The target is a homeodomain-like domain-containing protein from Pseudonocardia.

Target sequence: MADGDESERVADLARLIARDPESLSDDELVRLISTWGDLRRSAPENLGRAIAVLYRRDRLSWPEIGRRTGVPAMTAHDWARRYLSPGEDEAR

Starting minibinder sequence: SEELRELRQQFKIAMSLLVVRHDRALDRARQGDAGAREEIRRIKREMVETIEKTARRFAEALS

Structure prediction before any mutation:
Amino acid sequence: MADGDESERVADLARLIARDPESLSDDELVRLISTWGDLRRSAPENLGRAIAVLYRRDRLSWPEIGRRTGVPAMTAHDWARRYLSPGEDEAR
Amino acid sequence: SEELRELRQQFKIAMSLLVVRHDRALDRARQGDAGAREEIRRIKREMVETIEKTARRFAEALS
């Protein structure tokens, strides 16, 4: 896979996000929607480990994590759970 | 390379967080919450900044 192609794909996303959606072609809209959807669908994997590290390292409550990250507390807990040991994962 | 893999991971983490924050701000806007539309604009600016910084870092790593 050419790494230069990824740089171009990343820059293209910035141009799509910056524009009024009504100004985008159908193909541009599909790319924006699909990329945004991919980020949303992969958020548990992308964020779960990082949330678990934050929880463990700073000894924060789940409500505090919610306030600091903007990820709802129950969602943050659900996503982090697979990266916590059984003793660390206490249902509250 | 390892450097490029780390850049991709950092990018995905940052963007996923901003997407989650955007979705919450959109819900607040639908509820008529004051300031939610301004927050959505701010989040979009942060997304663009993150993307542009990441593109620059990819270019530097490849040079």

All structures and outcomes here are model predictions, and none comes from an experiment.

## Candidate 1: R8Q, K12N

Binder Arg8 forms salt bridges with target Asp3 and Glu6, while Lys12 only grazes target Asn46. The pair of substitutions is disfavored by the calculation. Gln8 and Asn12 make only glancing contacts, so lost charge pairing is a plausible cause. The starting sequence remains the working design.

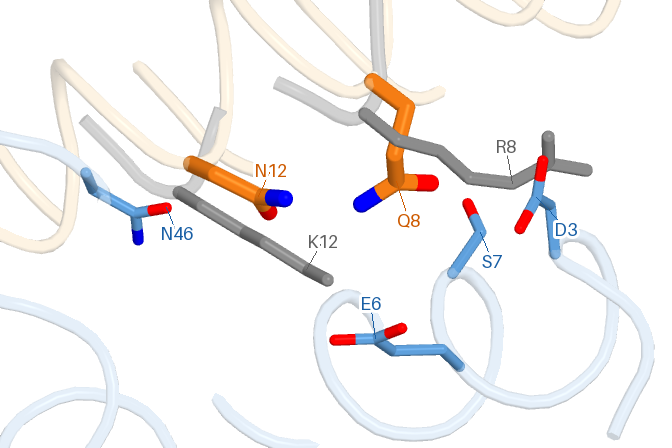
R8Q and K12N beside target Asp3, Glu6, Ser7 and Asn46, with old side chains gray, new ones orange and target residues blue. Throughout, dashed lines are the polar contacts of just the one model drawn; the discussion ignores those that don't recur across predictions.

## Candidate 2: V19F, R21T

Binder Val19 rests against target Trp36, Leu39 and Arg40, and Arg21 hydrogen-bonds to the backbone of target Thr69. Predicted binding is essentially unchanged, and neither substitution is kept. Phe19 meets the same residues as the valine, while Thr21 loses hold of the target. Both changes may be tolerated, or their effects may cancel.

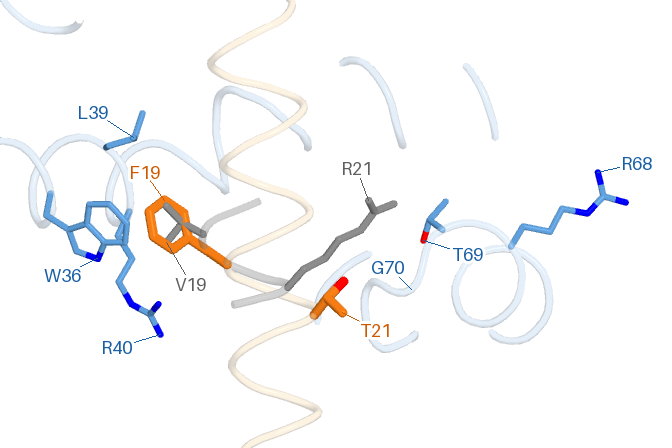
V19F and R21T with target Trp36, Leu39, Arg40 and Thr69.

## Candidate 3: R8Y, A55L, F58R

Binder Arg8 pairs with target Asp3 and Glu6. On the binder's second helix, Ala55 scarcely reaches target Ser7 and Val10, and Phe58 lies against target Glu6. This candidate is expected to be a stronger binder and becomes the working design.

Tyr8 hydrogen-bonds to target Asp3 and leans on Glu6. Leu55 fits against target Ser7, Val10 and Ala11, and Arg58 forms a salt bridge with target Asp3 while touching Ser7. The likely gain is fuller packing with Asp3 still paired, though no single substitution can take the credit.

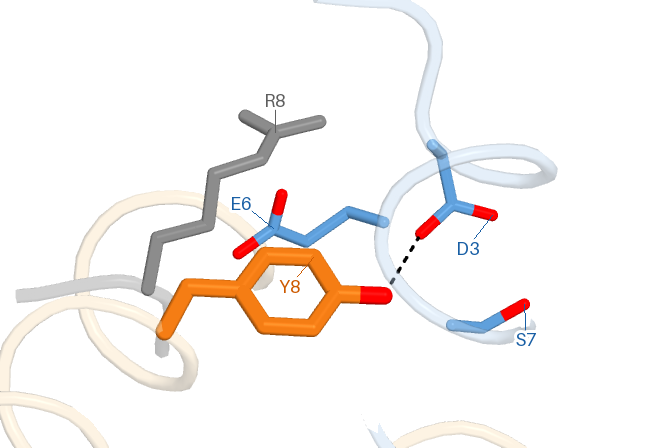
R8Y with target Asp3, Glu6 and Ser7.

## Candidate 4: Y8L, K44F, V48F

Binder Tyr8 engages target Asp3 and Glu6, while Lys44 and Val48 both touch target Ile17. Predicted binding is sharply reduced. Both phenylalanines still meet target Ile17, with Phe44 adding target Trp36 and Phe48 target Ala18. However, Leu8 cannot hydrogen-bond to target Asp3, and binder Arg58 loses its salt bridge there. The added nonpolar contact apparently cannot offset the polar losses.

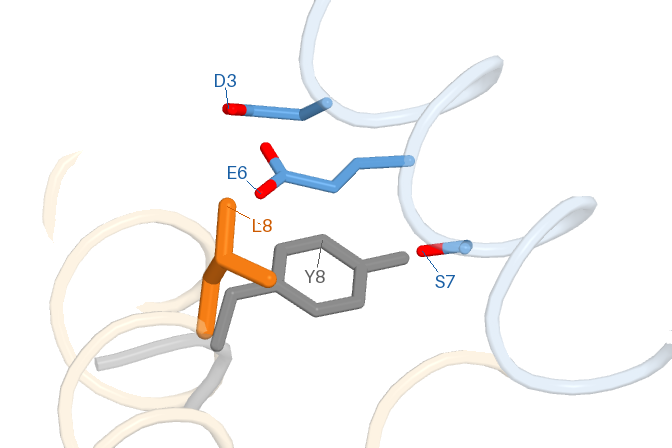
Y8L beside target Asp3, Glu6 and Ser7.

## Candidate 5: L4F, R21E, R58D

Binder Leu4 touches target Asp3, Arg58 pairs with that aspartate, and Arg21 bonds to the target Thr69 backbone. The combination is computed to be unfavorable. Phe4 keeps its contact, but Glu21 disengages and Asp58 only brushes target Ser7. Replacing a salt-bridge partner with a like charge probably contributes.

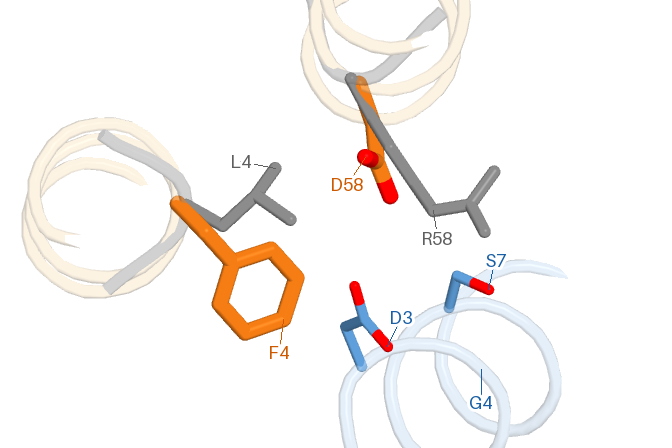
R58D and L4F near target Asp3, Gly4 and Ser7.

## Candidate 6: I13H, R24W, I51M

Binder Ile13 touches target Asn46, Arg24 bonds to the target Gly70 backbone and rests on Pro72, and Ile51 sits among target Val10, Leu13 and Ala14. The calculation strongly disfavors this candidate.

His13 gains a bond to the target Asn46 backbone, Trp24 keeps only the proline contact, and Met51 trades target Val10 for Ile17. Binder positions 16, 21 and 24 all lose hydrogen bonds to the target backbone, which suggests a poorer seat for the first helix.

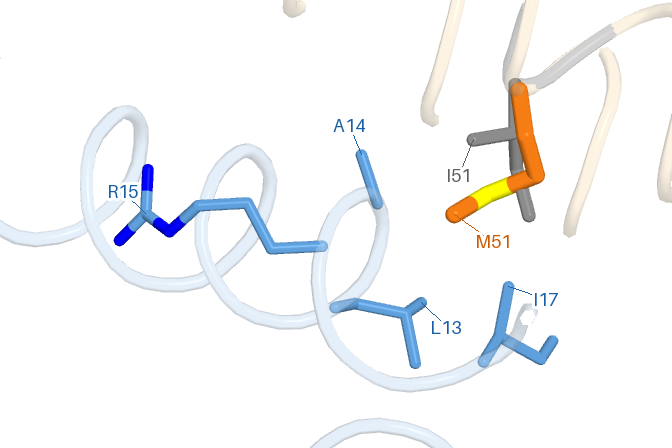
I51M near target Leu13, Ala14 and Ile17, with the old binder laid onto the new pose.

## Candidate 7: F11M, L17M, K44H

Binder Phe11, Leu17 and Lys44 contact target Val10, Thr69 and Ile17, respectively. Together the substitutions are predicted to diminish binding. Met11 stays on target Val10, Met17 turns toward target Leu47 and Val71, and His44 makes only marginal contact. Binder Tyr8 also loses target Asp3 and Glu6, so part of the cost may be indirect.

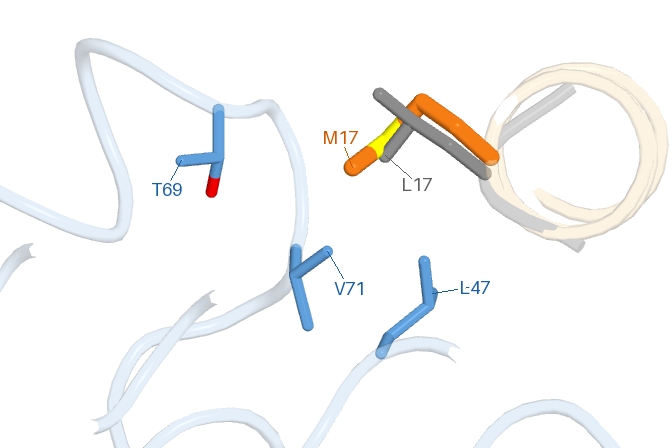
L17M with target Leu47, Thr69 and Val71.

## Candidate 8: F11I, L17I

Isoleucines replace binder Phe11, which lies on target Val10, and binder Leu17, which lies on target Thr69. A much weaker binder is expected. Position 11 keeps its partner and position 17 switches to target Leu47, while binder Tyr8 and Ser16 lose hydrogen bonds to target Asp3 and Leu39. Branching close to the backbone may fit these helical sites poorly.

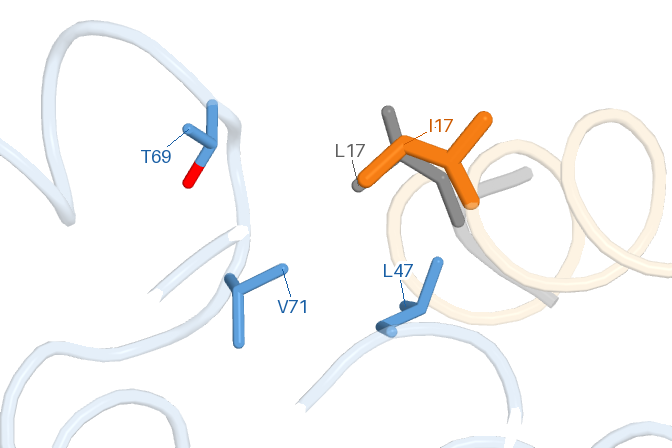
L17I with target Leu47, Thr69 and Val71.

## Candidate 9: L4Y, D23W, R24S

Binder Leu4 touches target Asp3, Asp23 forms a salt bridge with target Arg40, and Arg24 engages target Gly70 and Pro72. These substitutions are computed to be highly unfavorable. Trp23 lies against the target arginine without balancing its charge, Ser24 has no stable contact, and Tyr4 only skims the aspartate. Losing neighboring polar anchors is a likely cause.

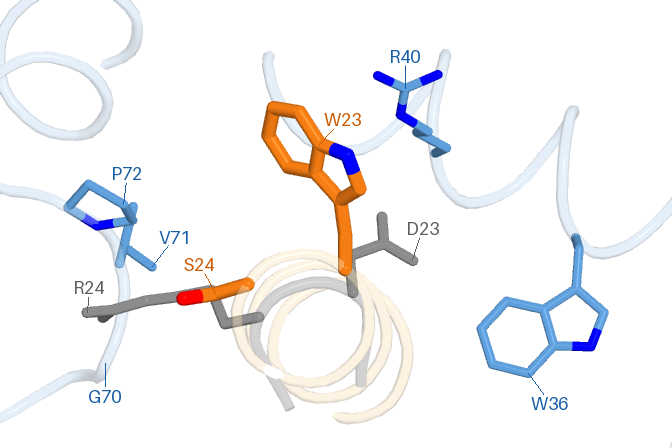
D23W and R24S with target Trp36, Arg40, Gly70 and Pro72.

## Candidate 10: D23E, A29L

Binder Asp23 pairs with target Arg40, whereas Ala29 has no consistent partner. Predicted binding is improved, and both substitutions enter the working design. Glu23 keeps the salt bridge, and Leu29 remains off the interface. The contacts do not explain the gain, though glutamate's longer reach or greater helix propensity could help.

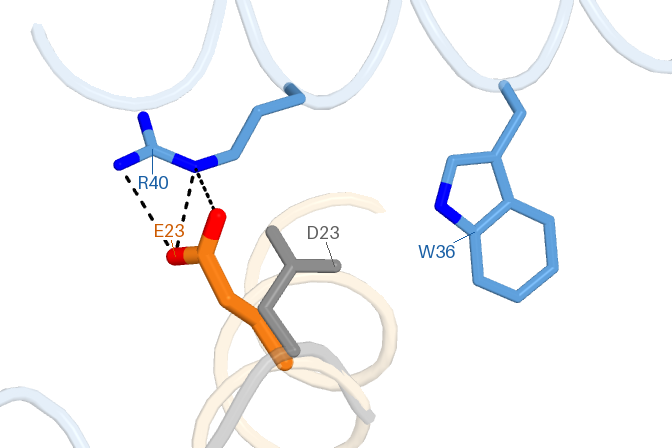
D23E beside target Trp36 and Arg40.

## Candidate 11: K12S, R58T

Binder Lys12 grazes target Glu6, Leu39 and Asn46, while Arg58 pairs with target Asp3 and touches Ser7. The result is expected to be a weaker binder. Ser12 stays peripheral, Thr58 loses contact, and binder Tyr8 gives up its hydrogen bond to target Asp3. As in candidate 5, that aspartate appears to need a positive partner.

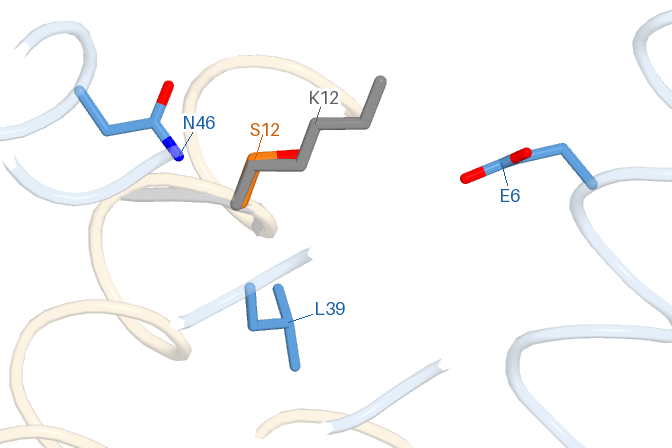
K12S near target Glu6, Leu39 and Asn46.

## Candidate 12: R24A, I51V, L55A

Binder Arg24 rests on target Pro72, while Ile51 and Leu55 together cover target Ser7, Val10, Ala11, Leu13 and Ala14. Shortening all three is disfavored by the calculation. Ala24 still touches the proline, but Val51 meets only the two target alanines and Ala55 loses contact. Thinner packing along this target helix is a probable reason.

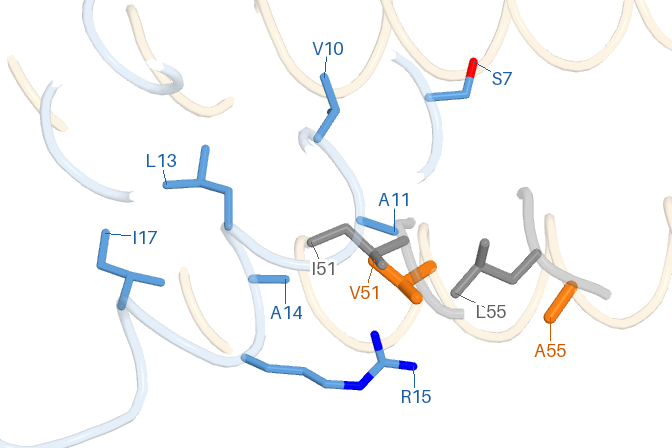
I51V and L55A facing target Ser7, Val10, Ala11, Leu13 and Ala14.

## Candidate 13: Y8Q, R21Q

Binder Tyr8 engages target Asp3 and Glu6, and Arg21 bonds to the target Thr69 backbone while touching Gly70. Predicted binding is about the same, so the working design stands. Gln21 preserves the backbone bond, which needs a donor but no charge. Gln8 has no stable contact, suggesting that the tyrosine is dispensable in this combination.

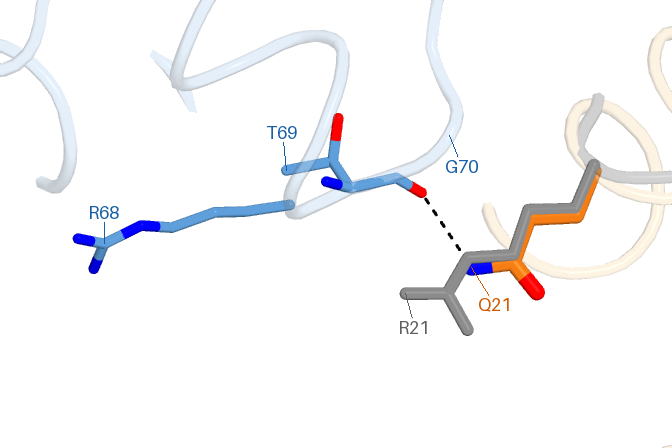
R21Q with target Arg68, Thr69 and Gly70.

## Candidate 14: Y8V, V20H

Binder Tyr8 contacts target Asp3 and Glu6, and Val20 nestles against target Val71 and Trp79. The pair is predicted to diminish binding greatly. Val8 touches target Glu6, Ser7 and Val10, and His20 keeps the valine's neighbors. However, the binder shifts, and its Met15 and Ser16 lose contacts with target Leu39. A larger, more polar residue may be hard to accommodate at position 20.

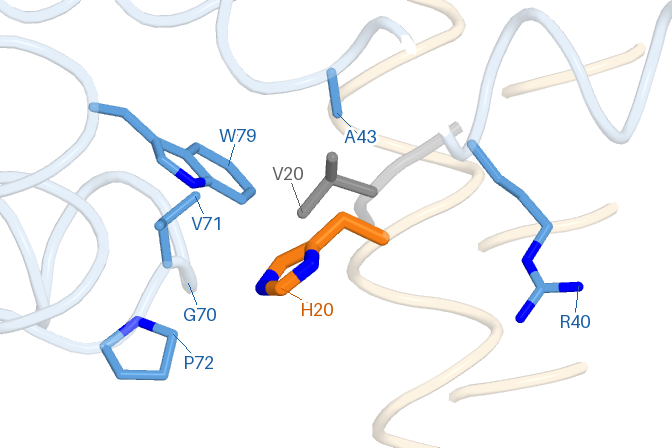
V20H among target Arg40, Ala43, Val71 and Trp79.

## Candidate 15: Y8Q, K44L

Binder Tyr8 bonds to target Asp3 and leans on Glu6, while Lys44 now only skims target Ile17. Predicted binding is reduced. Gln8 touches target Glu6, and Leu44 scarcely reaches target Ile17 and Trp36. Because Y8Q is tolerated in candidate 13, suspicion falls on K44L, although its contacts offer little explanation.

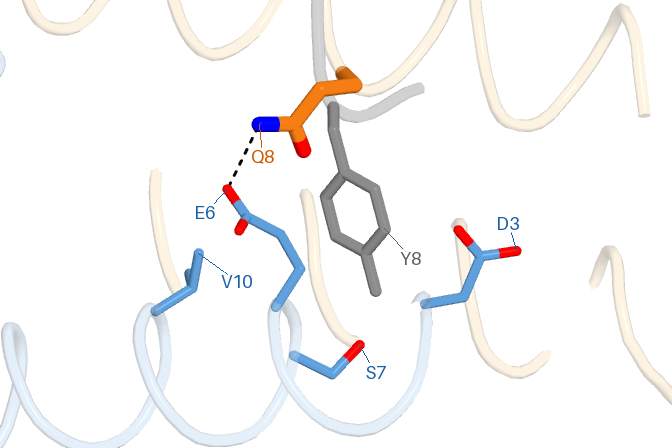
Y8Q near target Asp3, Glu6, Ser7 and Val10.

## Candidate 16: F11Y, K12N

Binder Phe11 lies on target Val10, and Lys12 brushes target Glu6, Leu39 and Asn46. The substitutions are predicted to boost binding, and both join the working design. Tyr11 and Asn12 keep the same neighbors, while binder Tyr8 gains a hydrogen bond to the target Asp3 backbone. A subtle improvement in fit may be responsible, but neither substitution is tested alone.

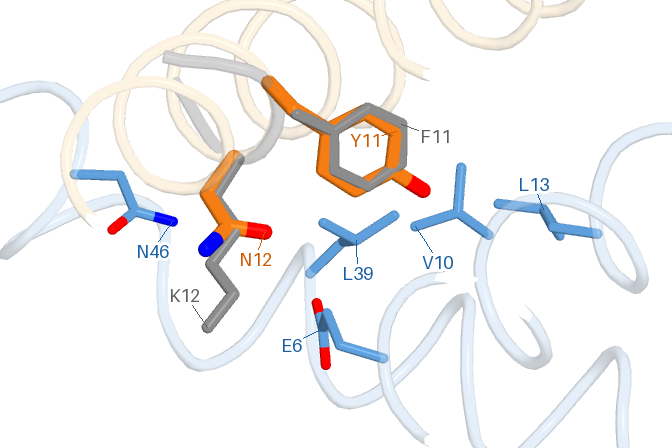
K12N and F11Y with target Glu6, Val10, Leu39 and Asn46.

## Candidate 17: M15F, V20A

Binder Met15 rests against target Leu39, and Val20 against target Val71 and Trp79. This candidate is heavily disfavored by the calculation. Phe15 adds contact with target Leu13 and Ile17, but Ala20 no longer reaches target Trp79, and binder Ser16 and Val19 lose contacts with target Leu39. Alanine may leave a gap, while phenylalanine may crowd its neighbors.

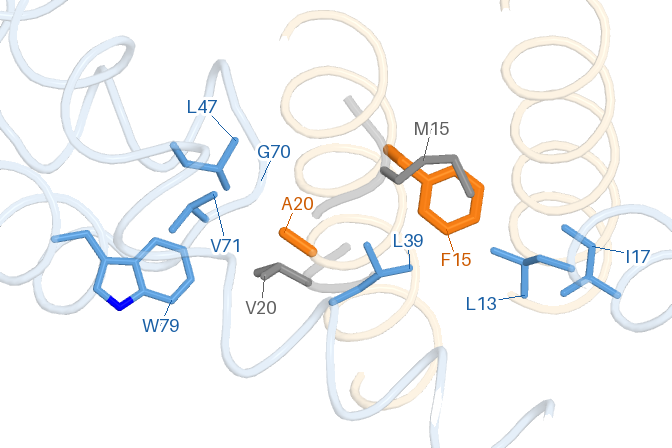
V20A and M15F with target Leu13, Ile17, Leu39, Val71 and Trp79.

## Final design

The best design is candidate 16, which carries R8Y, F11Y, K12N, D23E, A29L, A55L and F58R. It is expected to be a far stronger binder than the start, and its interface is modelled with confidence.

Final sequence: SEELRELYQQYNIAMSLLVVRHERALDRLRQGDAGAREEIRRIKREMVETIEKTLRRRAEALS

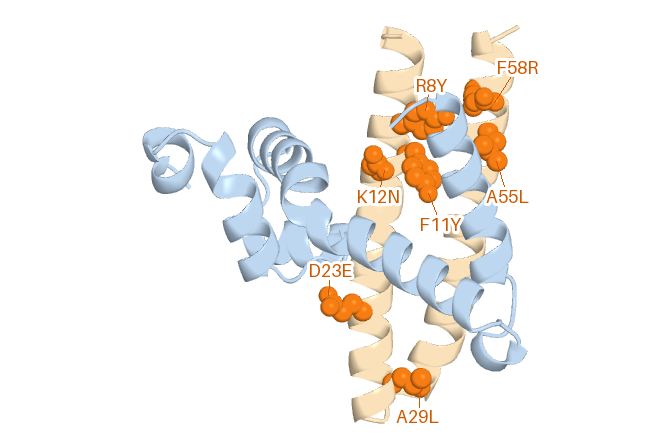
The final complex, with the target pale blue, the binder pale orange and side chains that differ from the start as orange spheres.

## What the target wants

The predictions favor a closely fitted nonpolar core with polar anchors at both ends, though grouped substitutions make each positional preference an inference. On the binder's first helix, they favor an aromatic residue at 11 over target Val10, methionine at 15 on target Leu39, and valine at 20 against target Val71 and Trp79. On the second, they favor large aliphatic residues, Ile51 and Leu55, along the target helix from Ser7 to Ala14.

The preferred anchors are arginine at 58 for target Asp3, an acidic residue at 23 for target Arg40, and arginine at 24 beside target Gly70 and Pro72. Binder Tyr8 and Arg21 add hydrogen bonds but are sometimes replaceable. Binder Ser16 is never substituted, yet its bond to the target Leu39 backbone disappears in many disfavored candidates, as well as one neutral one.

The predictions argue against combinations that remove the salt bridges, shorten positions 51 and 55, resize position 20, or add nonpolar bulk at the expense of polar contacts.